Fitting a minibinder to a TIGR03757 family protein

A tryptophan on one of the target's helices offers a broad, flat ring for a binder to gather around. The target is a TIGR03757 family integrating conjugative element protein from Pseudomonadota, and the binder is a 73-residue helical miniprotein. All structures here are computed, and each substitution's effect is inferred from how a structure prediction rates the interface, not from measurement.

Target sequence: MLNPFRTQSGPIRFPSAVASALCVALGLANQATSAAEVTVFTDRSVTLTSADNANVVHLDTAQEIEASLAADLPADPHRAQAIVQGRLQQGGWQLQRALASAWQGVADAWGLSVSTVPAVVVDRRYVIYGESDVARAEARIEAYRRAQP

Starting binder: NEIALAIVYRAISENFPEVKEIMKSLVERFSKSSPSPLFKFKLRRLRGIVVVYYEDGGSEAEKILEKLEKALE

Folding the sequences together gives this model.
């Protein structure tokens, strides 16, 4: 359970998923310093910087893979189907994982009500939009957390 | 091209069960709520998934397709 307090300085709280609650009783403070979970939702229109420690989710990847599967298909639907079947078989398990991951990223952004990209989301609770420098976004969220009383 | 995408989604449904389940969950989520404007263009892909997933044209598929067509207008 990720439980540090948050104070939003510039970031926007999610309407339903933001819980500002949660404090941990002192004396047994969880010293697990695992990095906050940082997810960045983005697409090809955005150039991110300082994203080394973030889970970067490209919302256009599923569309790109599907376009390549659909590329240059003949008009005959039976021939087109056979070609696509061959493309899936050639891609195999790795392609299935890539598609599953890409669509799961879309589902995750939808569940968090992400409204635009880039979106830097911390601990599934705080979001900053429009900041393509991910380390700067994290620092702004962390400053928000330190400002909690 | 919707025809090409429908062929792709059918092949995905037949070969990639993990992807099929994720796509199915998105169709179900769409039937319950409207997405933000960010996802409007992705709604066209959901049309292909609904066609493949509900091939027999049951009443639920018709409801989902009608809602999707309204959202794409």
């Amino acid at each position: 359970m990720l439980n540090p307090f948050r104070t939003q300085s510039g970031p926007i709280r999610f309407p339903s998923a933001v819980a500002s609650a949660l404090c941990v009783a002192l004396g047994l403070a969880n010293q697990a310093t695992s990095a906050a979970e940082v997810t960045v939702f983005t697409d090809r229109s955005v150039t991110l910087t300082s994203a080394d420690n973030a889970n970067v989710v490209h919302l256009d990847t599923a569309q790109e893979i599907e376009a390549s599967l659909a590329a240059d298909l003949p008009a005959d639907p039976h021939r087109a189907q056979a070609i696509v079947q061959g493309r899936l078989q050639q891609g195999g398990w790795q392609l299935q994982r890539a598609l599953a991951s890409a669509w799961q990223g879309v589902a995750d952004a939808w569940g968090l009500s992400v409204s635009t990209v880039p979106a830097v989301v911390v601990d599934r609770r705080y979001v900053i939009y429009g900041e393509s420098d991910v380390a700067r976004a994290e620092a702004r969220i962390e400053a928000y957390r330190r400002a909690q009383p | 091209n919707e025809i090409a995408l429908a062929i792709v989604y059918r092949a995905i449904s037949e070969n990639f069960p993990e992807v099929k389940e994720i796509m199915k969950s998105l169709v179900e989520r769409f039937s319950k709520s409207s997405p933000s404007p960010l996802f409007k263009f992705k709604l066209r892909r959901l049309r292909g998934i609904v066609v493949v997933y509900y091939e027999d044209g049951g009443s639920e598929a018709e409801k989902i397709l009608e809602k999707l067509e309204k959202a794409l207008e």

That tryptophan is the target's W110, surrounded by L26, R29 and F30 from the binder's second helix, P35 from a loop, and F39 and L46 from its third helix. The binder's first helix and the following loop cover a largely nonpolar stretch of the target that includes V84, L88 and L99. Each candidate alters the working design, the best binder so far, and is compared with it.

S33→K, in the loop between the binder's second and third helices, leaves predicted affinity about the same. Serine only grazes the target's W110, while the longer lysine reaches S113 with a hydrogen bond. Such a bond may gain little over bonding to water, and serine stays.

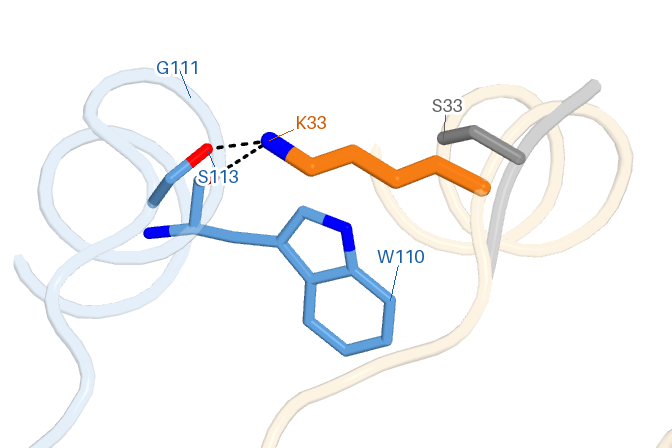
S33→K near target W110, G111 and S113, with the old side chain gray, the new one orange and target residues blue. In every panel, a dashed line is a polar contact in that particular model; the text goes by what most predictions agree on, which may be fewer bonds.

With L46→F in the third helix, the ranking hardly moves. Leucine rests against target W110, but phenylalanine finds no lasting partner. The binder's L26 also leaves that ring, while its A71 and L72 meet target P77. The contacts look rearranged to no net benefit, so leucine remains.

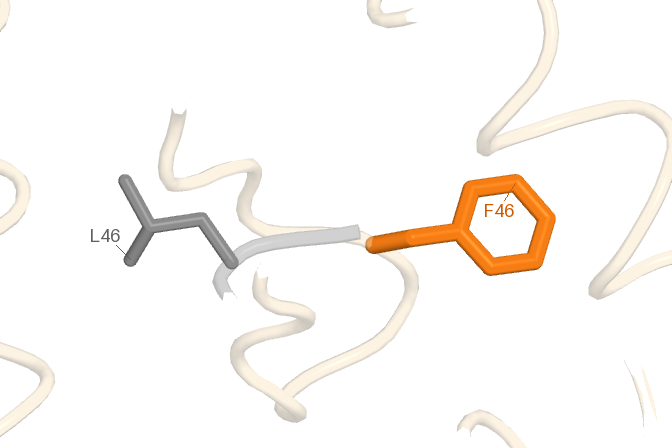
L46→F, with the old binder overlaid on the new pose and no target residue near enough to draw.

L38→R, near the start of the third helix, ranks about level. Leucine lies along the target's V114, S115 and T116 loop. The charged arginine keeps only S115, and the binder's S36 loses its hydrogen bond to the V114 backbone. These losses carry no evident cost, but the substitution is not kept.

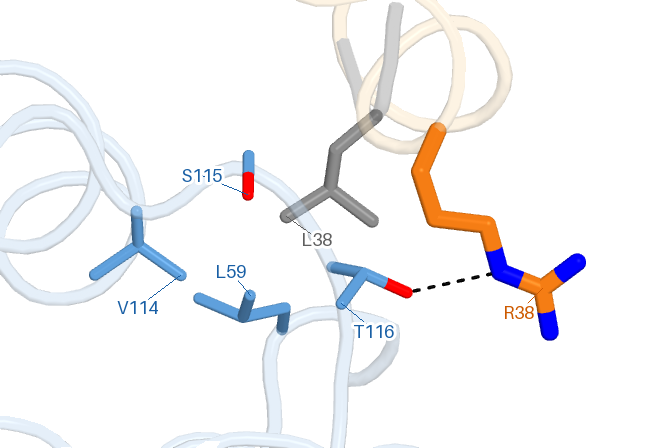
L38→R beside target L59, V114, S115 and T116.

In the first helix, A11→M is predicted to bind about as tightly. Alanine just brushes target V84, Q85 and L88, whereas methionine settles against Q81 and V84. The binder's E14 loses its hydrogen bond to Q85, perhaps offsetting the extra packing. Alanine stays.

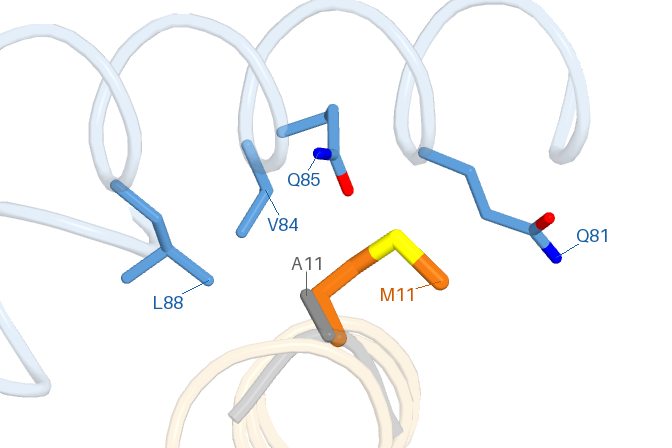
A11→M among target Q81, V84, Q85 and L88.

F39→T makes little difference to predicted binding. This third-helix phenylalanine covers target V106, A109 and W110, and the small threonine reaches only W110. New contacts elsewhere, including binder I12 against target L88, may compensate. The working design is unchanged.

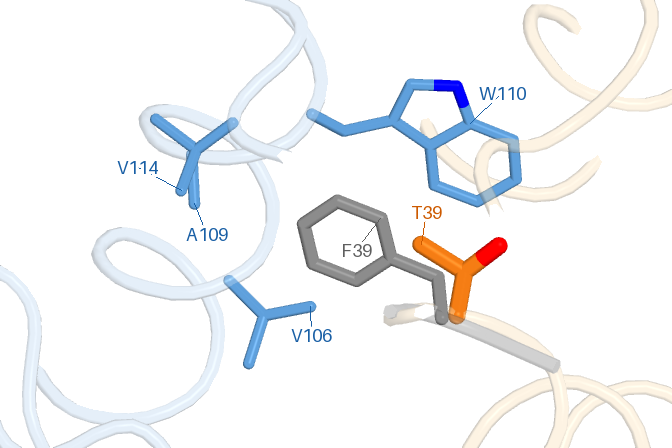
F39→T facing target V106, A109, W110 and V114.

The next candidate combines A11→R with L43→I and ranks far worse. Originally A11 sits lightly by target V84, Q85 and L88, and L43, in the third helix, skims W110. The variant has no reliable predicted placement. A charge beside nonpolar residues could be responsible, as could isoleucine's branching within a helix, but the pair cannot be separated here. Both are dropped.

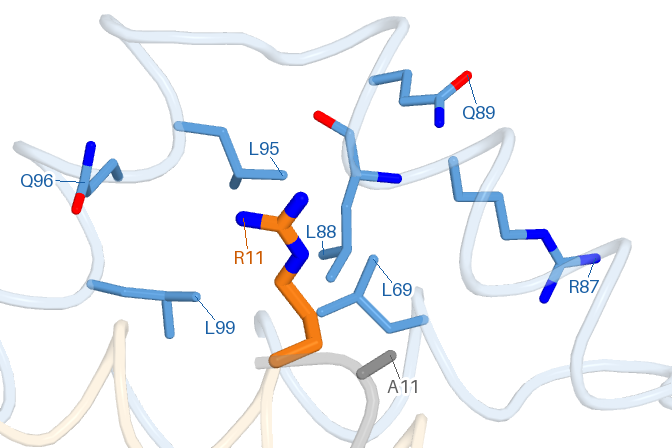
A11→R overlaid on the earlier design's pose, with target residues including R87, L88 and Q89.

F16→L, in the loop after the first helix, neither raises nor lowers predicted affinity appreciably. Phenylalanine spans target L88, L95, Q96 and L99, while leucine touches only Q96. The binder's E14 and N15 lose their hydrogen bonds to Q85, though its F41 and L43 gain contact with target W103. Phenylalanine is retained.

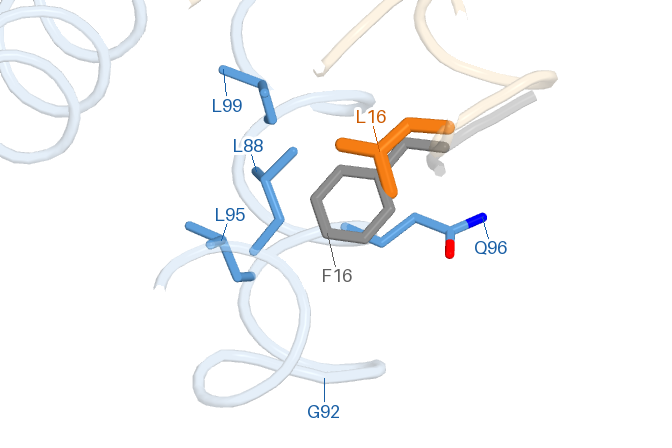
F16→L against target L88, G92, L95, Q96 and L99.

For R45→F in the third helix, the prediction is essentially unchanged. Arginine forms a salt bridge with target E66 and lies against Q63 and W103. Phenylalanine keeps only Q63, so the salt bridge appears dispensable in this design. Arginine stays nonetheless.

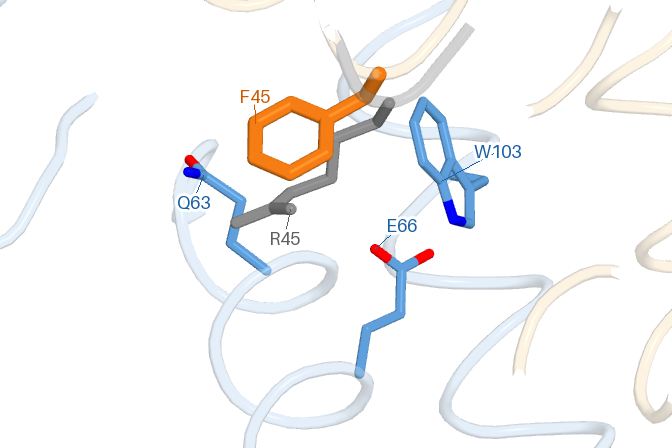
R45→F near target Q63, E66 and W103.

F39→L ranks alongside the working design and is set aside. Leucine holds on to target A109 and W110 but gives up V106. Taken with the threonine result, this suggests that position 39 can reach W110 well enough without an aromatic ring.

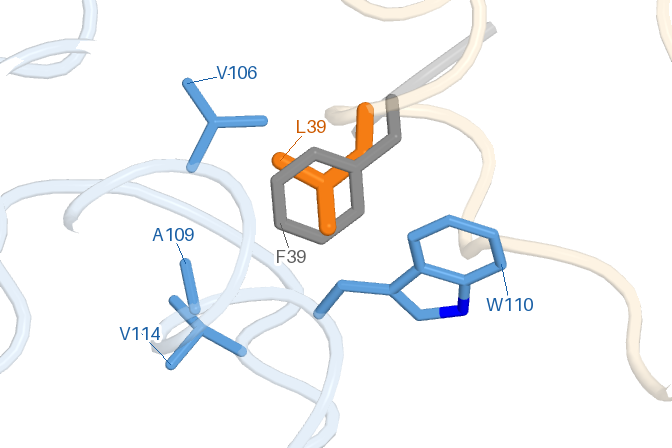
F39→L beside target V106, A109, W110 and V114.

A11→S is predicted to weaken binding greatly and is discarded. Alanine's light touch on target V84, Q85 and L88 gives way to a complex that cannot be modelled with confidence. Since methionine is tolerated, polarity seems a likelier problem than size, and serine also favors helices less. That would fit the arginine candidate, although L43→I clouds that comparison.

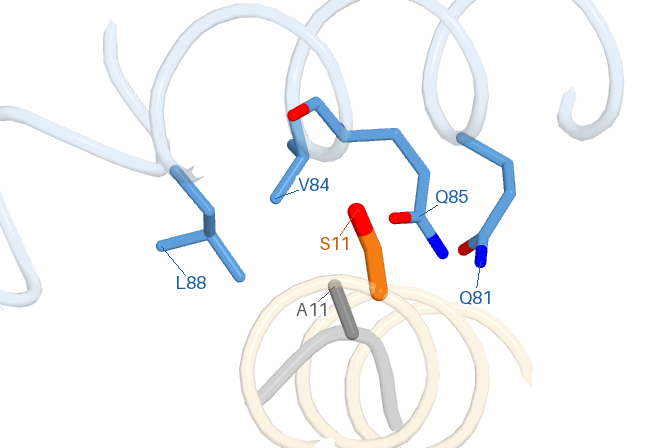
A11→S overlaid on the earlier design's pose, near target Q81, V84, Q85 and L88.

F41→Y in the third helix ranks better and becomes the working design. Phenylalanine leans on target Q63, while tyrosine has no consistent contact in this model. Elsewhere, binder L5, I12 and K42 pick up target E66, L88 and W103, respectively, and I7 leaves V84. A hydroxyl may suit this polar edge, but the residue's own contacts do not explain the gain.

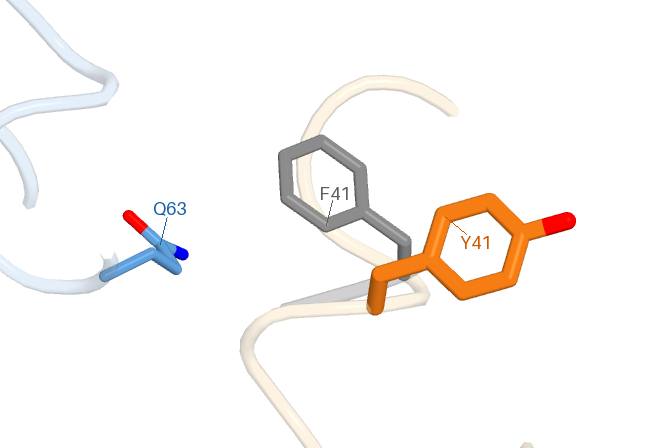
F41→Y next to target Q63.

With L38→M, predicted affinity is higher, and methionine is carried forward. It lies along the same target residues as leucine, V114, S115 and T116, and the binder's K42 gains a hydrogen bond to target Q63. A flexible, uncharged chain may follow this loop more closely than branched leucine or the arginine tried earlier.

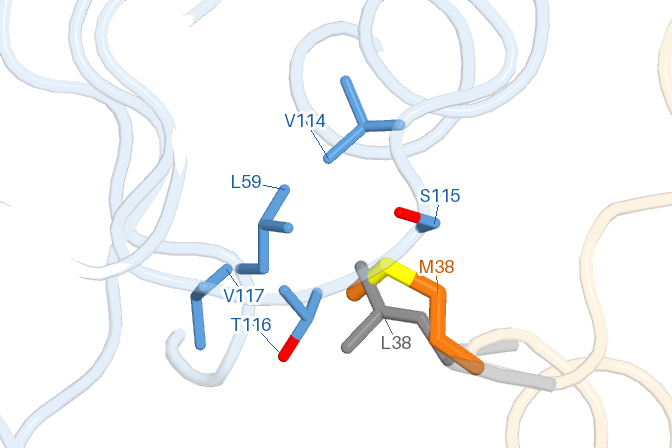
L38→M along target V114 to V117, with L59 nearby.

Made together, V8→I and F16→Y are predicted to strengthen binding, and both join the working design. In the first helix, isoleucine brings an extra carbon to valine's patch of target L69, A70 and V84. Tyrosine keeps the ring's contacts with target L88, L95 and Q96, regains L99, and hydrogen-bonds to the L88 backbone. That bond is an appealing explanation, but neither substitution is tried alone.

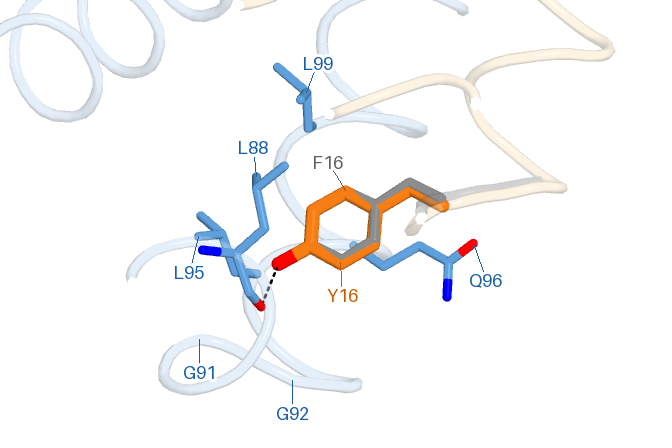
F16→Y among target L88, G91, G92, L95, Q96 and L99.

R45→Y is predicted to bind much more weakly, so arginine remains. Tyrosine lies against target Q63, E66 and W103 but cannot form arginine's salt bridge to E66, and binder L43 slips off W110. Phenylalanine gave up that bridge without penalty in the starting design, so lost charge is an incomplete explanation. The hydroxyl or the intervening substitutions may matter.

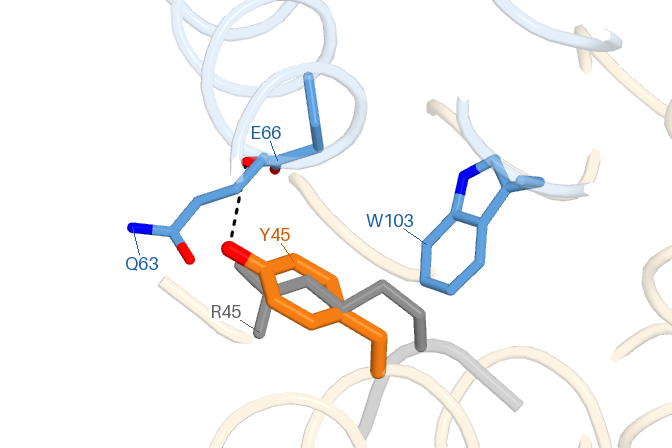
R45→Y facing target Q63, E66 and W103.

One position earlier in the helix, R44→F ranks worse and is left out. Neither side chain makes lasting contact with the target, so the interface offers no explanation. A charged residue may simply suit this part of the binder better than a greasy ring.

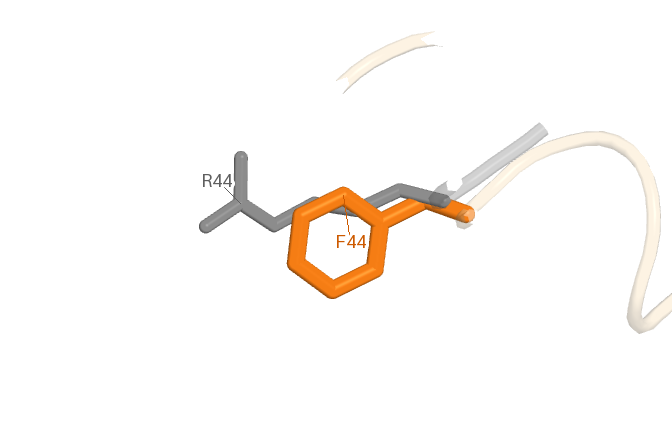
R44→F, with no target residue close enough to draw.

Predicted affinity is lower with P37→V, at the start of the third helix. Neither residue steadily engages the target, but binder L46 loses contact with W110. Proline often fits well in a helix's first turn and may help position this one. It stays.

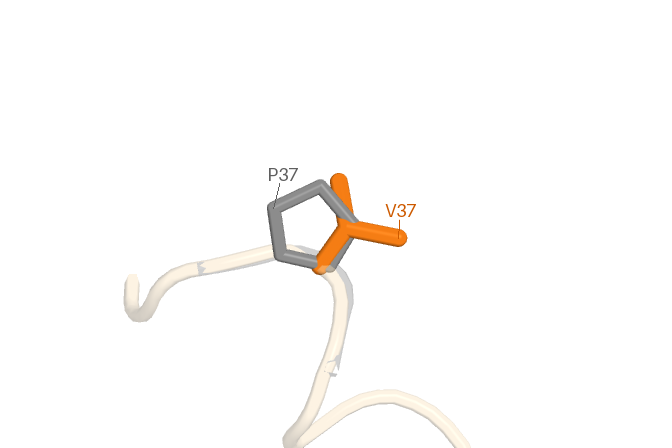
P37→V, with no target residues in drawing range.

I7→V together with P17→L leaves the ranking about where it was. In the first helix, valine meets the same target P77, A80 and Q81 as isoleucine. At the start of the second, proline hardly reaches target Q96, whereas leucine hydrogen-bonds to it through the backbone. With no net gain, neither is adopted.

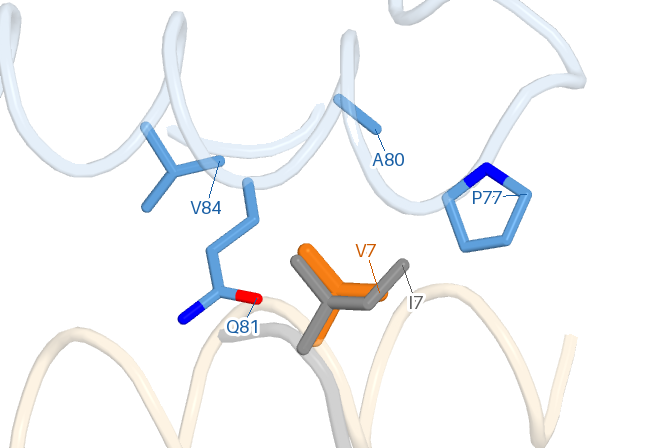
I7→V against target P77, A80, Q81 and V84.

The best design overall carries V8→I, F16→Y, L38→M and F41→Y. It ranks far better than the start, and its interface is predicted with confidence.

Final binder: NEIALAIIYRAISENYPEVKEIMKSLVERFSKSSPSPMFKYKLRRLRGIVVVYYEDGGSEAEKILEKLEKALE

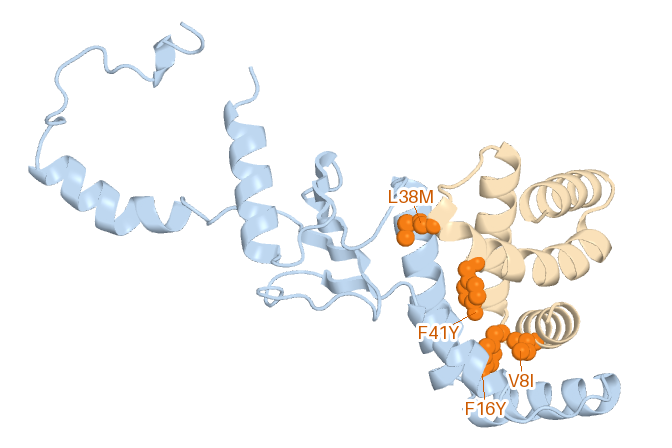
The whole final complex, with the target pale blue, the binder pale orange and the changed side chains as orange spheres.

The predictions favor broad, mostly nonpolar coverage of this target. Binder L26, R29, F30, P35, F39, L43 and L46 surround target W110, with smaller residues tolerated at 39, while I22 and M23 cover W103. Binder I8, I12 and Y16 fill the stretch from target L69 to L99, with isoleucine at 8 and tyrosine at 16 supported as a pair. Methionine is favored at 38, along the target's V114 loop, and tyrosine at 41, near Q63. Binder Y9 and R45 supply polar partners for target E66.

The models also favor keeping position 11 nonpolar, and retaining P37 and R44 even though neither steadily touches the target. The substitutions they argue against are serine at 11, the pairing of arginine at 11 with isoleucine at 43, valine at 37, phenylalanine at 44 and tyrosine at 45.